The binder covers a mostly helical surface of the target, a DUF3168 domain-containing protein. One target helix and a neighboring stretch of helix and loop present a small hydrophobic patch, bordered by tyrosines and by polar and charged side chains. The binder is a 63-residue minibinder that faces this surface with its first two helices.

Target sequence: MDSVLKDVGAYKNRILSLFINSPEIISLLLNDNLTDDNVENLVYSQIFPYLYVNETQTDQLSYLCIEVEVPRVPTKMIKDMKIIVWAYCHKGIMKYSKKDYLGTRADILADMADQCLTGSDSFGIGRPSLESVTYFFPNDKYYGRQLIYTMPEFKVKSR

Starting binder sequence: SRHRRMVRLFERIVDHGGKDDIADALRDARAFYEKYRDTADPEDIRLAERVMARAERLLAEMS

This is the structural model for those sequences.
Amino acid sequence: MDSVLKDVGAYKNRILSLFINSPEIISLLLNDNLTDDNVENLVYSQIFPYLYVNETQTDQLSYLCIEVEVPRVPTKMIKDMKIIVWAYCHKGIMKYSKKDYLGTRADILADMADQCLTGSDSFGIGRPSLESVTYFFPNDKYYGRQLIYTMPEFKVKSR
Amino acid sequence: SRHRRMVRLFERIVDHGGKDDIADALRDARAFYEKYRDTADPEDIRLAERVMARAERLLAEMS
């Protein structure tokens, strides 16, 4: 039987892949300087597979952070697997106008991340269900959203 | 291409991740390599082979 921790890493890698293959997310993270080259460099610089806030950072940039939690009770279905996304931006770039969206850059970034997670059946583990959206205030310079998802049912069977 | 992007993502994870991240990336890179080895650009296949070899060396040093 595969360990629960092996599943966590697989889900994190899948989410990283979804984000770097989203033109909308790339455009927001690169301030509309979209390129098809080297977008994977966003991973570990603006997209992190853990919560990251650089306390000395003054750059006016946007960030996405991911965490996956799995319950410690191995004999139950992993129905309580949770995905957490933090989408936050420097306050100095919060004013943003694109398409017909109403809201801050952080609101739009969170919406694009949500669309990646809930709009794709290529995720491979079912569709995450959005359970909460709350304010995320990591420090004085940044503001954003915390999104928490649950998997409606975690299944071990392939196919 | 998406294939190149995925190989470079694996490379990025191997360069920056911890032991568990690298192990997960290597497993995924091997599956991805087998899936696309006959259809992908030869240069990208060579990159994938280098990434997997580097991941293997790093994991051996960490154990």

Every structure here is modeled, and every gain or loss is a prediction drawn from those models rather than a measurement. Each design is made from the parent sequence, meaning the best one so far. Residues belong to the binder unless identified as the target's.

## Design 1

Q: Leu9, on helix 1, rests against target Ser17, Ile20 and Val43. What does changing Leu9 to Lys do?

A: It brings a large predicted loss, and the starting sequence remains the parent. The variant has no reliable modeled placement. A likely reason is that burying lysine's charge against hydrophobic side chains strips away its water without compensation.

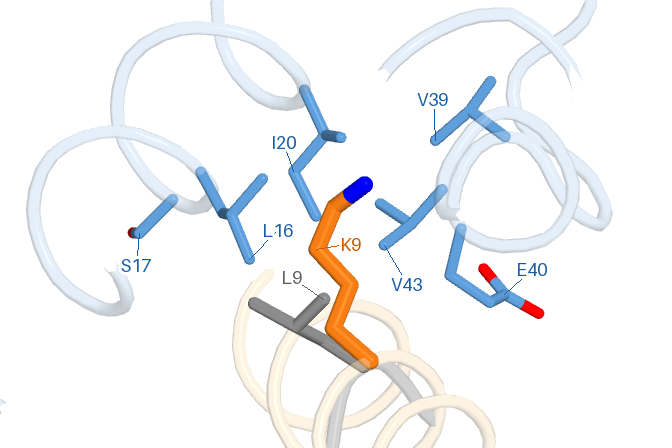
Leu9 to Lys is overlaid on the parent's pose, with the old side chain gray, the new one orange, and target residues including Ile20 and Val43 blue. Here and below, any dashes link polar atoms that lie close in one sampled model; a bond that most other predictions lack is treated as absent in the text.

## Design 2

Q: Arg12, on helix 1, hydrogen-bonds to the backbone of target Asn41 and Val43. Its neighbor Ile13 grazes target Asn13, Leu16 and Tyr44, and Ala25 on helix 2 just reaches target Asn13. How do Arg12 to Lys, Ile13 to Lys and Ala25 to Gly fare together?

A: The predicted loss is large, so none is kept. No dependable pose emerges. Lysine may fail to reproduce arginine's hydrogen bonds, but a new charge at position 13 or a helix-loosening glycine could also be responsible.

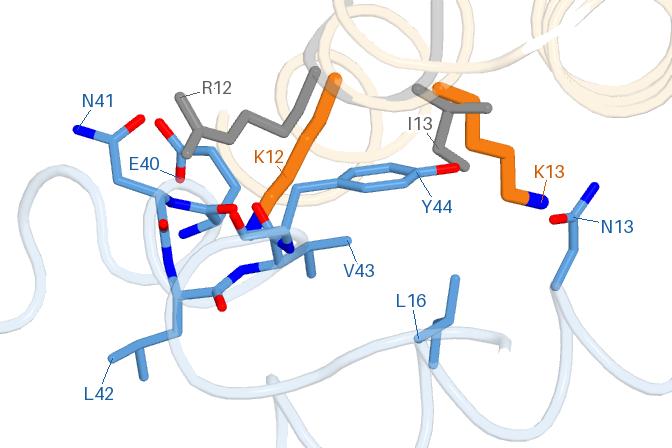
Arg12 to Lys and Ile13 to Lys are superimposed on the parent near target Leu16, Asn41 and Val43.

## Design 3

Q: Leu9 meets the hydrophobic patch, loop residue Gly17 brushes target Tyr44, and Arg27 on helix 2 lies against target Lys6. What follows from Leu9 to Phe, Gly17 to Asn and Arg27 to Ile?

A: A large predicted loss follows, leaving the parent sequence in place. The new contacts are uncertain. Phenylalanine may be too bulky for leucine's site, though its effect cannot be separated from the other substitutions.

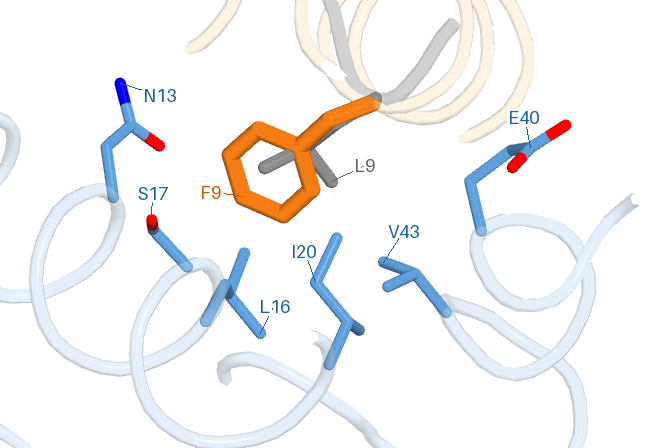
Leu9 to Phe appears in the parent's pose beside target Leu16, Ile20 and Val43.

## Design 4

Q: On helix 1, Arg5 lies across target Ile20 and Val39 and hydrogen-bonds to target Asn21 and the target Ile20 backbone. Arg8 contacts target Glu40, and Leu9 covers the patch. What happens with Arg5 to Val, Arg8 to Gln and Leu9 to Met?

A: The design is dropped after a large predicted loss. Its placement is unresolved, but valine cannot make side-chain hydrogen bonds, and removing both arginines plausibly reduces attraction to the acidic region around target Glu40.

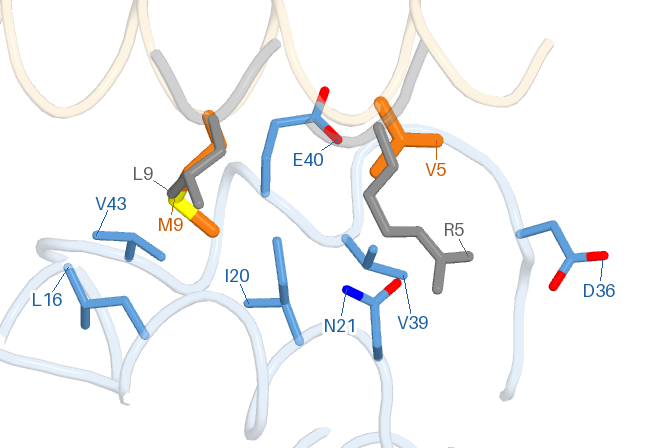
Leu9 to Met and Arg5 to Val are overlaid on the parent near target Ile20, Asn21 and Val43.

## Design 5

Q: Arg5 reaches target Asn21, Arg8 meets target Glu40, and Arg12 bonds to the target backbone. What is the effect of Arg5 to Asp, Arg8 to Lys and Arg12 to Trp?

A: They produce a large predicted loss and are discarded. Without a trustworthy pose, explanations are tentative: aspartate may be repelled by nearby acidic target residues, and tryptophan is unlikely to replace arginine's array of hydrogen-bond donors.

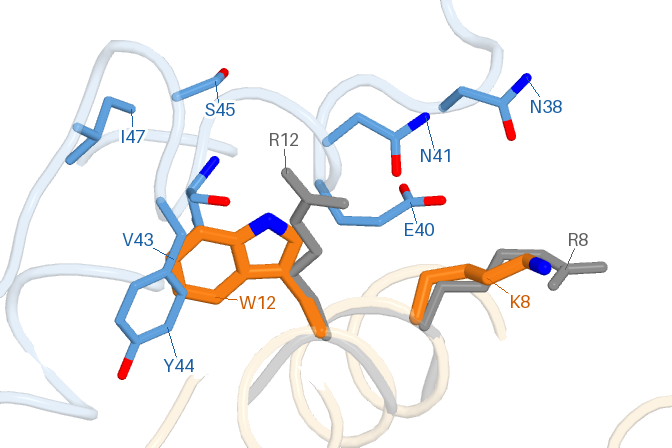
Arg12 to Trp and Arg8 to Lys are placed in the parent's pose by target Glu40, Asn41 and Val43.

## Design 6

Q: Arg5 combines packing against target Ile20 and Val39 with hydrogen bonds to target Ile20 and Asn21. How does Arg5 to Tyr fare alone?

A: This single substitution causes a large predicted loss, so Arg5 stays. The model cannot place the variant with confidence. Tyrosine can both pack and hydrogen-bond, but its rigid ring probably cannot follow the path of arginine's flexible, charged side chain.

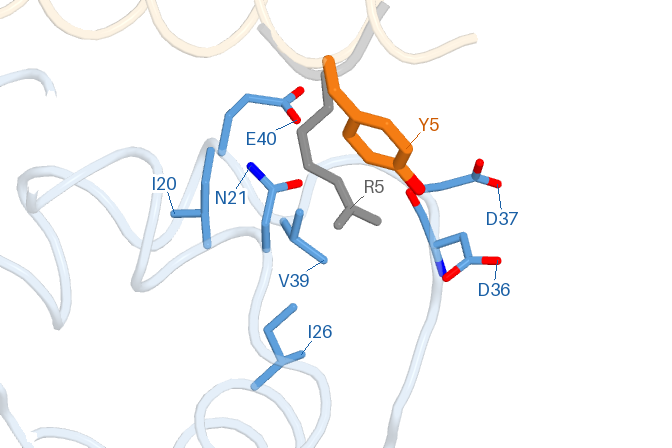
Arg5 to Tyr is superimposed on the parent among target Ile20, Asn21, Asp36 and Val39.

## Design 7

Q: Arg5 bonds to target Asn21. On helix 2, Asp21 skims target Tyr44 and Asp28 hydrogen-bonds to target Asn13. What comes of Arg5 to Phe, Asp21 to Glu and Asp28 to Ser?

A: The result is a predicted loss, though a more moderate one, and the parent sequence stands. The pose is doubtful. Phenylalanine's lack of polar groups may contribute, but the contacts do not explain why this design suffers less than the tyrosine variant.

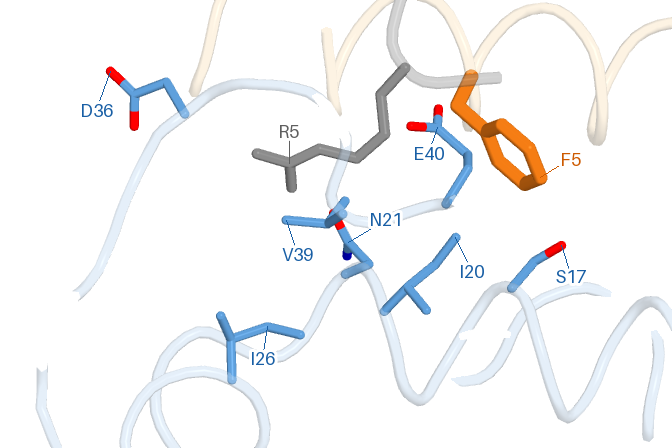
Arg5 to Phe is shown with target Ile20, Asn21 and Val39.

## Design 8

Q: Arg5, Arg12 and Asp28 make hydrogen bonds around target Asn21, Asn41 and Asn13, respectively. What do Arg5 to Lys, Arg12 to Asn and Asp28 to Lys do?

A: A large predicted loss rules the set out, and no clear arrangement is found. Asparagine may be too short to reach the target backbone, while Lys28 would bring positive charge near target Arg14.

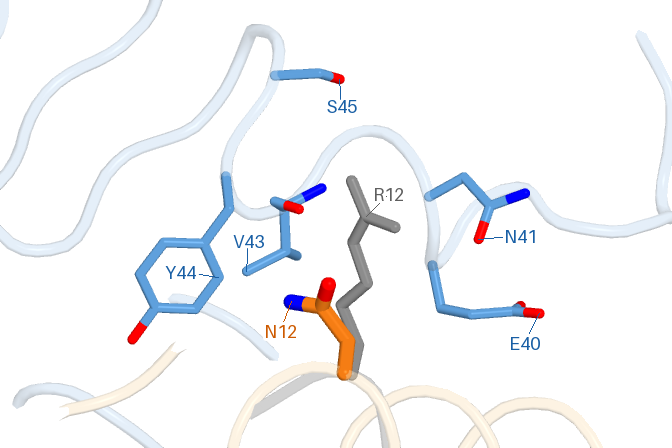
Arg12 to Asn is overlaid on the parent beside target Asn41, Val43 and Tyr44.

## Design 9

Q: Arg8 leans on target Glu40, Ile13 lightly touches target Asn13, Leu16 and Tyr44, and Asp28 bonds to target Asn13. How do Arg8 to Leu, Ile13 to Val and Asp28 to Glu compare with the parent sequence?

A: They give a large predicted loss and are not carried forward. The contacts cannot be read reliably. Losing a positive charge beside target Glu40, or some packing at position 13, could account for it.

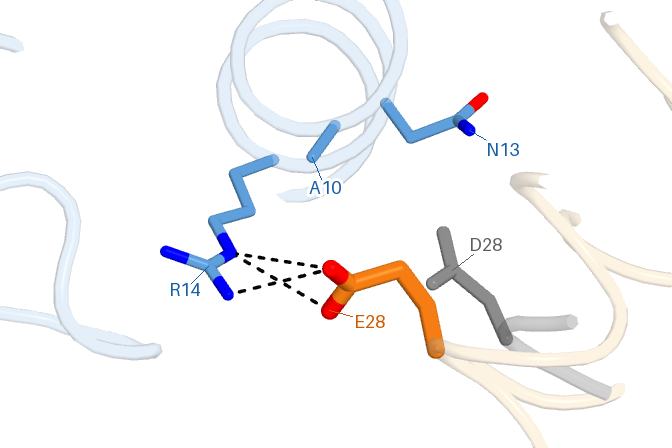
Asp28 to Glu is shown with target Ala10, Asn13 and Arg14.

## Design 10

Q: Arg5 and Leu9 both press against target Ile20, while Ile13 grazes target Leu16. What results from Arg5 to Met, Leu9 to Met and Ile13 to Thr?

A: The parent sequence is retained, as this is a large predicted loss with no settled pose. Methionine lacks arginine's polar tip and leucine's branched shape, and threonine favors helices less than isoleucine does. Any of these could matter.

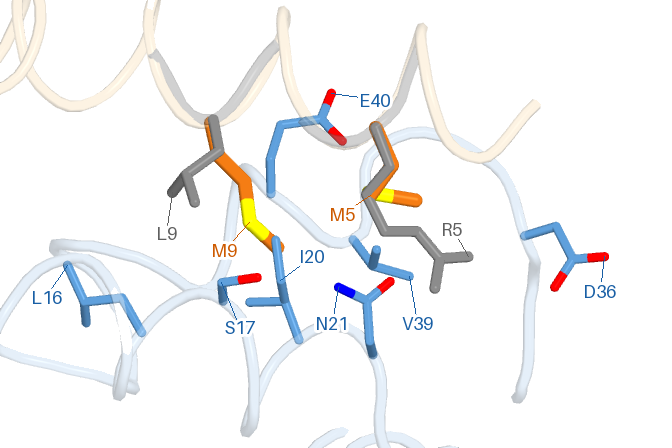
Arg5 to Met and Leu9 to Met appear in the parent's pose near target Ser17, Ile20 and Asn21.

## Design 11

Q: Along helix 1, Arg2 just reaches target Asn21, Arg12 bonds to target Asn41 and Val43, and His16 rests on target Tyr44. What happens with Arg2 to Tyr, Arg12 to Pro and His16 to Gly?

A: There is a large predicted loss, and nothing is kept. The binder's position is uncertain. Proline lacks the backbone NH that a helix needs, so it probably distorts helix 1, while glycine leaves no side chain to meet target Tyr44.

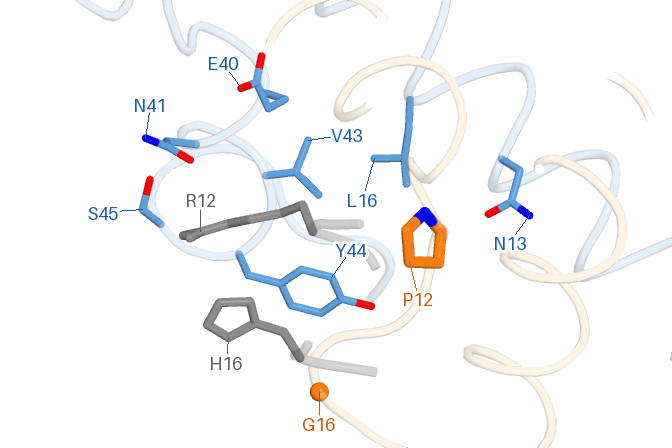
Arg12 to Pro and His16 to Gly are superimposed on the parent by target Asn41, Val43 and Tyr44.

## Design 12

Q: Arg5 contacts target Ile20, Asn21 and Val39, His16 meets target Tyr44, and Asp28 bonds to target Asn13. What is the outcome of Arg5 to Lys, His16 to Val and Asp28 to Glu?

A: The combination is set aside with a large predicted loss, and its interface is unresolved. Positive charge alone may not suffice at position 5, or valine may be a poor replacement for histidine's ring.

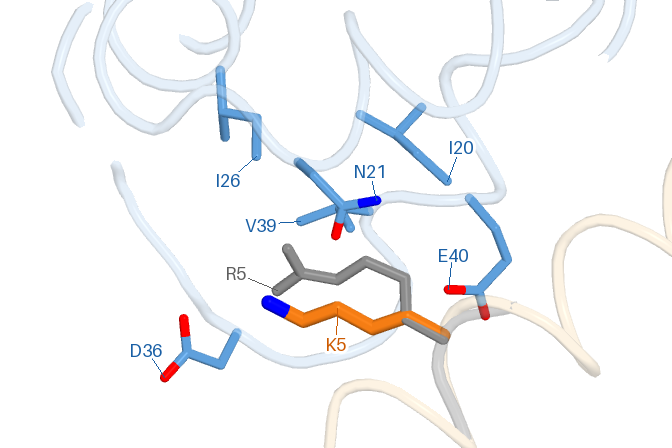
Arg5 to Lys is overlaid on the parent near target Ile20, Asn21 and Asp36.

## Design 13

Q: Met6, on helix 1, lies against target Ser17, Asp21 skims target Tyr44, and Asp28 bonds to target Asn13. What follows from Met6 to Glu, Asp21 to Glu and Asp28 to Glu?

A: A large predicted gain makes this the new parent sequence. Glu6 hydrogen-bonds to target Ser17. Glu21 hydrogen-bonds to target Tyr44 and packs against target Tyr44 and Tyr50. Glu28 trades the old hydrogen bond for packing against target Ala10 and Asn13 and a salt bridge with target Arg14. Elsewhere, Arg5 gains a bond to the target Asp36 backbone and Ile13 settles against target Tyr44, while Arg12 loses its packing with target Val43.

Glutamate is one carbon longer than aspartate, which likely brings new partners within reach. No substitution can take sole credit, however. Glu21 and Glu28 also occur in designs with predicted losses, where accompanying substitutions may mask a benefit.

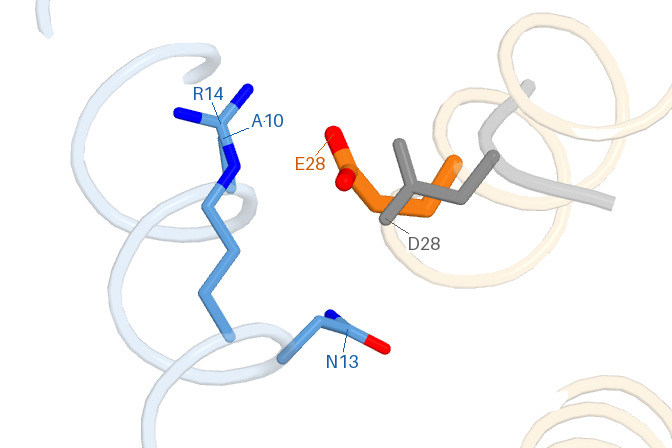
Asp28 to Glu is drawn beside target Ala10, Asn13 and Arg14.

## Design 14

Q: Gly17 sits in the loop between helices 1 and 2, in faint contact with target Tyr44. What does Gly17 to Ile do?

A: On its own it incurs a large predicted loss, so glycine remains. No convincing pose is found. The turn may need backbone angles that glycine adopts easily, or it may lack room for a side chain.

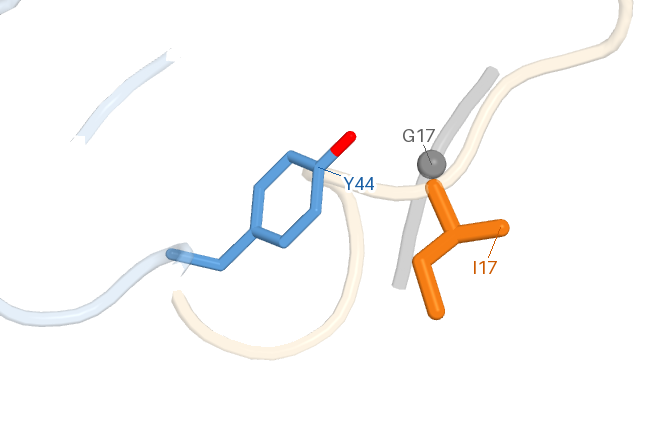
Gly17 to Ile is placed in the parent's pose next to target Tyr44.

## Design 15

Q: Asp24 sits on helix 2 and, in the starting model, rests against target Gly9. What does Asp24 to Gly do?

A: It yields a large predicted gain and joins the parent sequence. Gly24 only brushes target Lys6, Gly9 and Ala10, but Phe10 now packs against target Asn13, and Ile13 against target Asn13 and Leu16. Removing the aspartate probably lets the helices sit closer to the target, or avoids burying a charge. That benefit apparently outweighs glycine's usual cost to a helix.

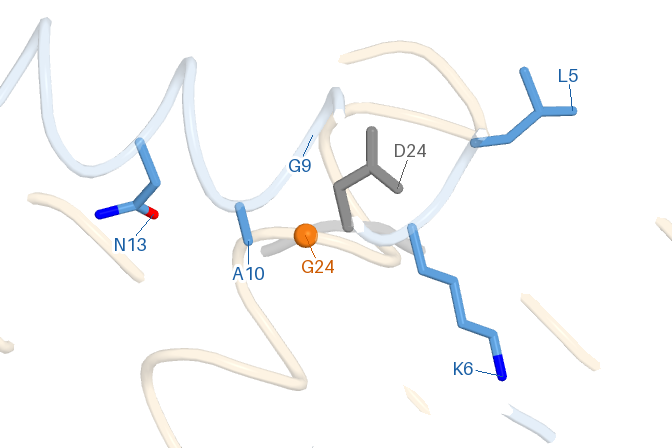
Asp24 to Gly is shown with target Lys6, Gly9 and Ala10.

## Design 16

Q: Leu9 now nestles among target Leu16, Ser17, Ile20 and Val43, its neighbor Phe10 meets target Asn13, and Arg30 on helix 2 has no consistent target partner. How do Leu9 to Gln, Phe10 to Tyr and Arg30 to Phe fare?

A: The predicted loss is large, and the parent sequence is unchanged. The new contacts are unclear. A polar amide on the hydrophobic patch is a plausible cause, although the other substitutions may add to it.

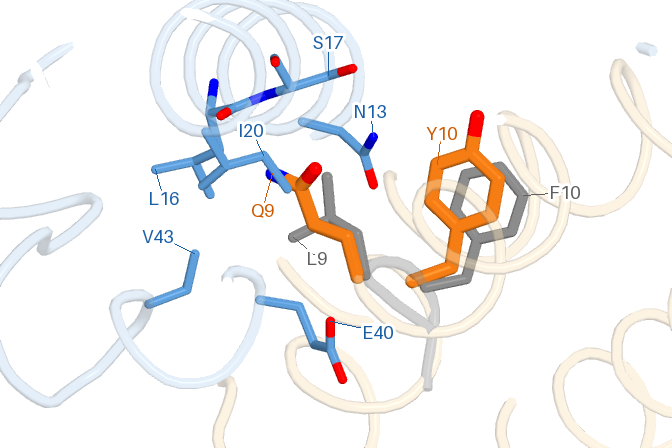
Leu9 to Gln and Phe10 to Tyr are overlaid on the parent near target Asn13, Leu16 and Ile20.

## Design 17

Q: Gly17 grazes target Tyr44, Asp20 on helix 2 lightly touches target Leu5 and Gly9, and Arg30 makes no lasting target contact. What comes of Gly17 to Thr, Asp20 to Trp and Arg30 to Asp?

A: All three are discarded after a large predicted loss, with no reliable placement. Threonine branches near the backbone as isoleucine does, so it may strain the loop. A bulky Trp20 could also obstruct close approach.

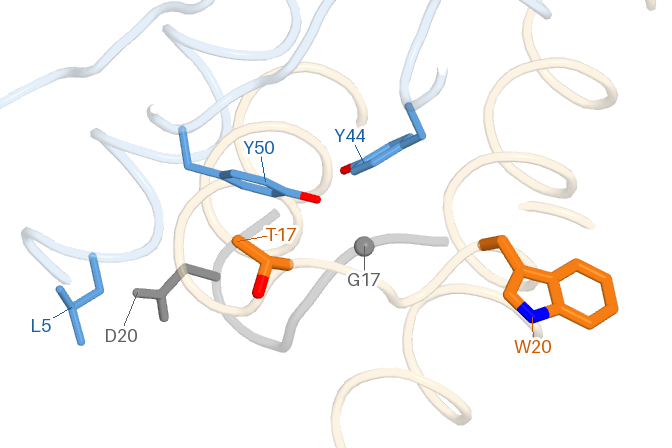
Asp20 to Trp and Gly17 to Thr appear in the parent's pose with target Leu5, Tyr44 and Tyr50.

## Design 18

Q: Leu9 contacts target Leu16, Ser17, Ile20 and Val43. What is the effect of Leu9 to Asn?

A: It leads to a large predicted loss, and Leu9 is kept. The variant's pose is uncertain. Asparagine roughly resembles leucine in shape but is polar, which suggests that this site needs hydrophobic character as well as fit.

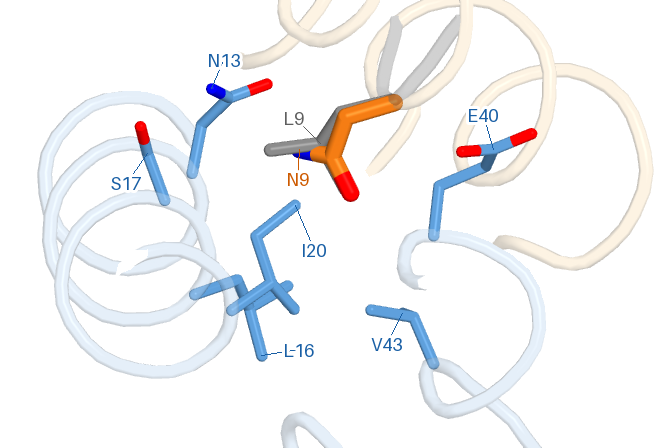
Leu9 to Asn is superimposed on the parent among target Leu16, Ser17, Ile20 and Val43.

## What the predictions favor

Design 15 is the best overall, a large predicted gain over the start with a confidently modeled interface. It carries Met6 to Glu, Asp21 to Glu, Asp24 to Gly and Asp28 to Glu.

Final binder sequence: SRHRREVRLFERIVDHGGKDEIAGALREARAFYEKYRDTADPEDIRLAERVMARAERLLAEMS

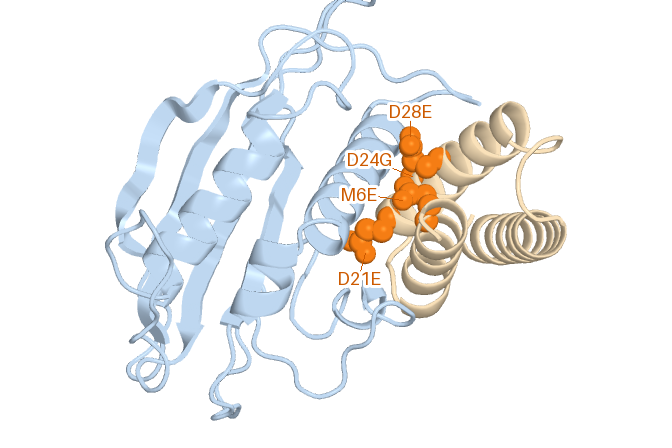
The whole final complex shows the target in pale blue and the binder in pale orange, with side chains that differ from the start as orange spheres.

On helix 1, the predictions favor leucine at position 9 against target Leu16, Ile20 and Val43, supported by the hydrophobic Phe10 and Ile13. Long arginines at positions 5, 8 and 12 pack along the rim and hydrogen-bond to the target backbone, while His16 rests on target Tyr44. Single substitutions support the importance of Arg5 and Leu9; the evidence for the others comes from contacts and combined changes.

Around this center, the models favor glutamates, as a set, at positions 6, 21 and 28, reaching target Ser17, Tyr44 and Arg14, respectively. They also prefer glycine at loop position 17, and glycine over aspartate at position 24, opposite target Gly9. The predictions argue against polar or charged residues at position 9, replacing the rim arginines, putting a branched side chain at position 17, and probably proline within helix 1.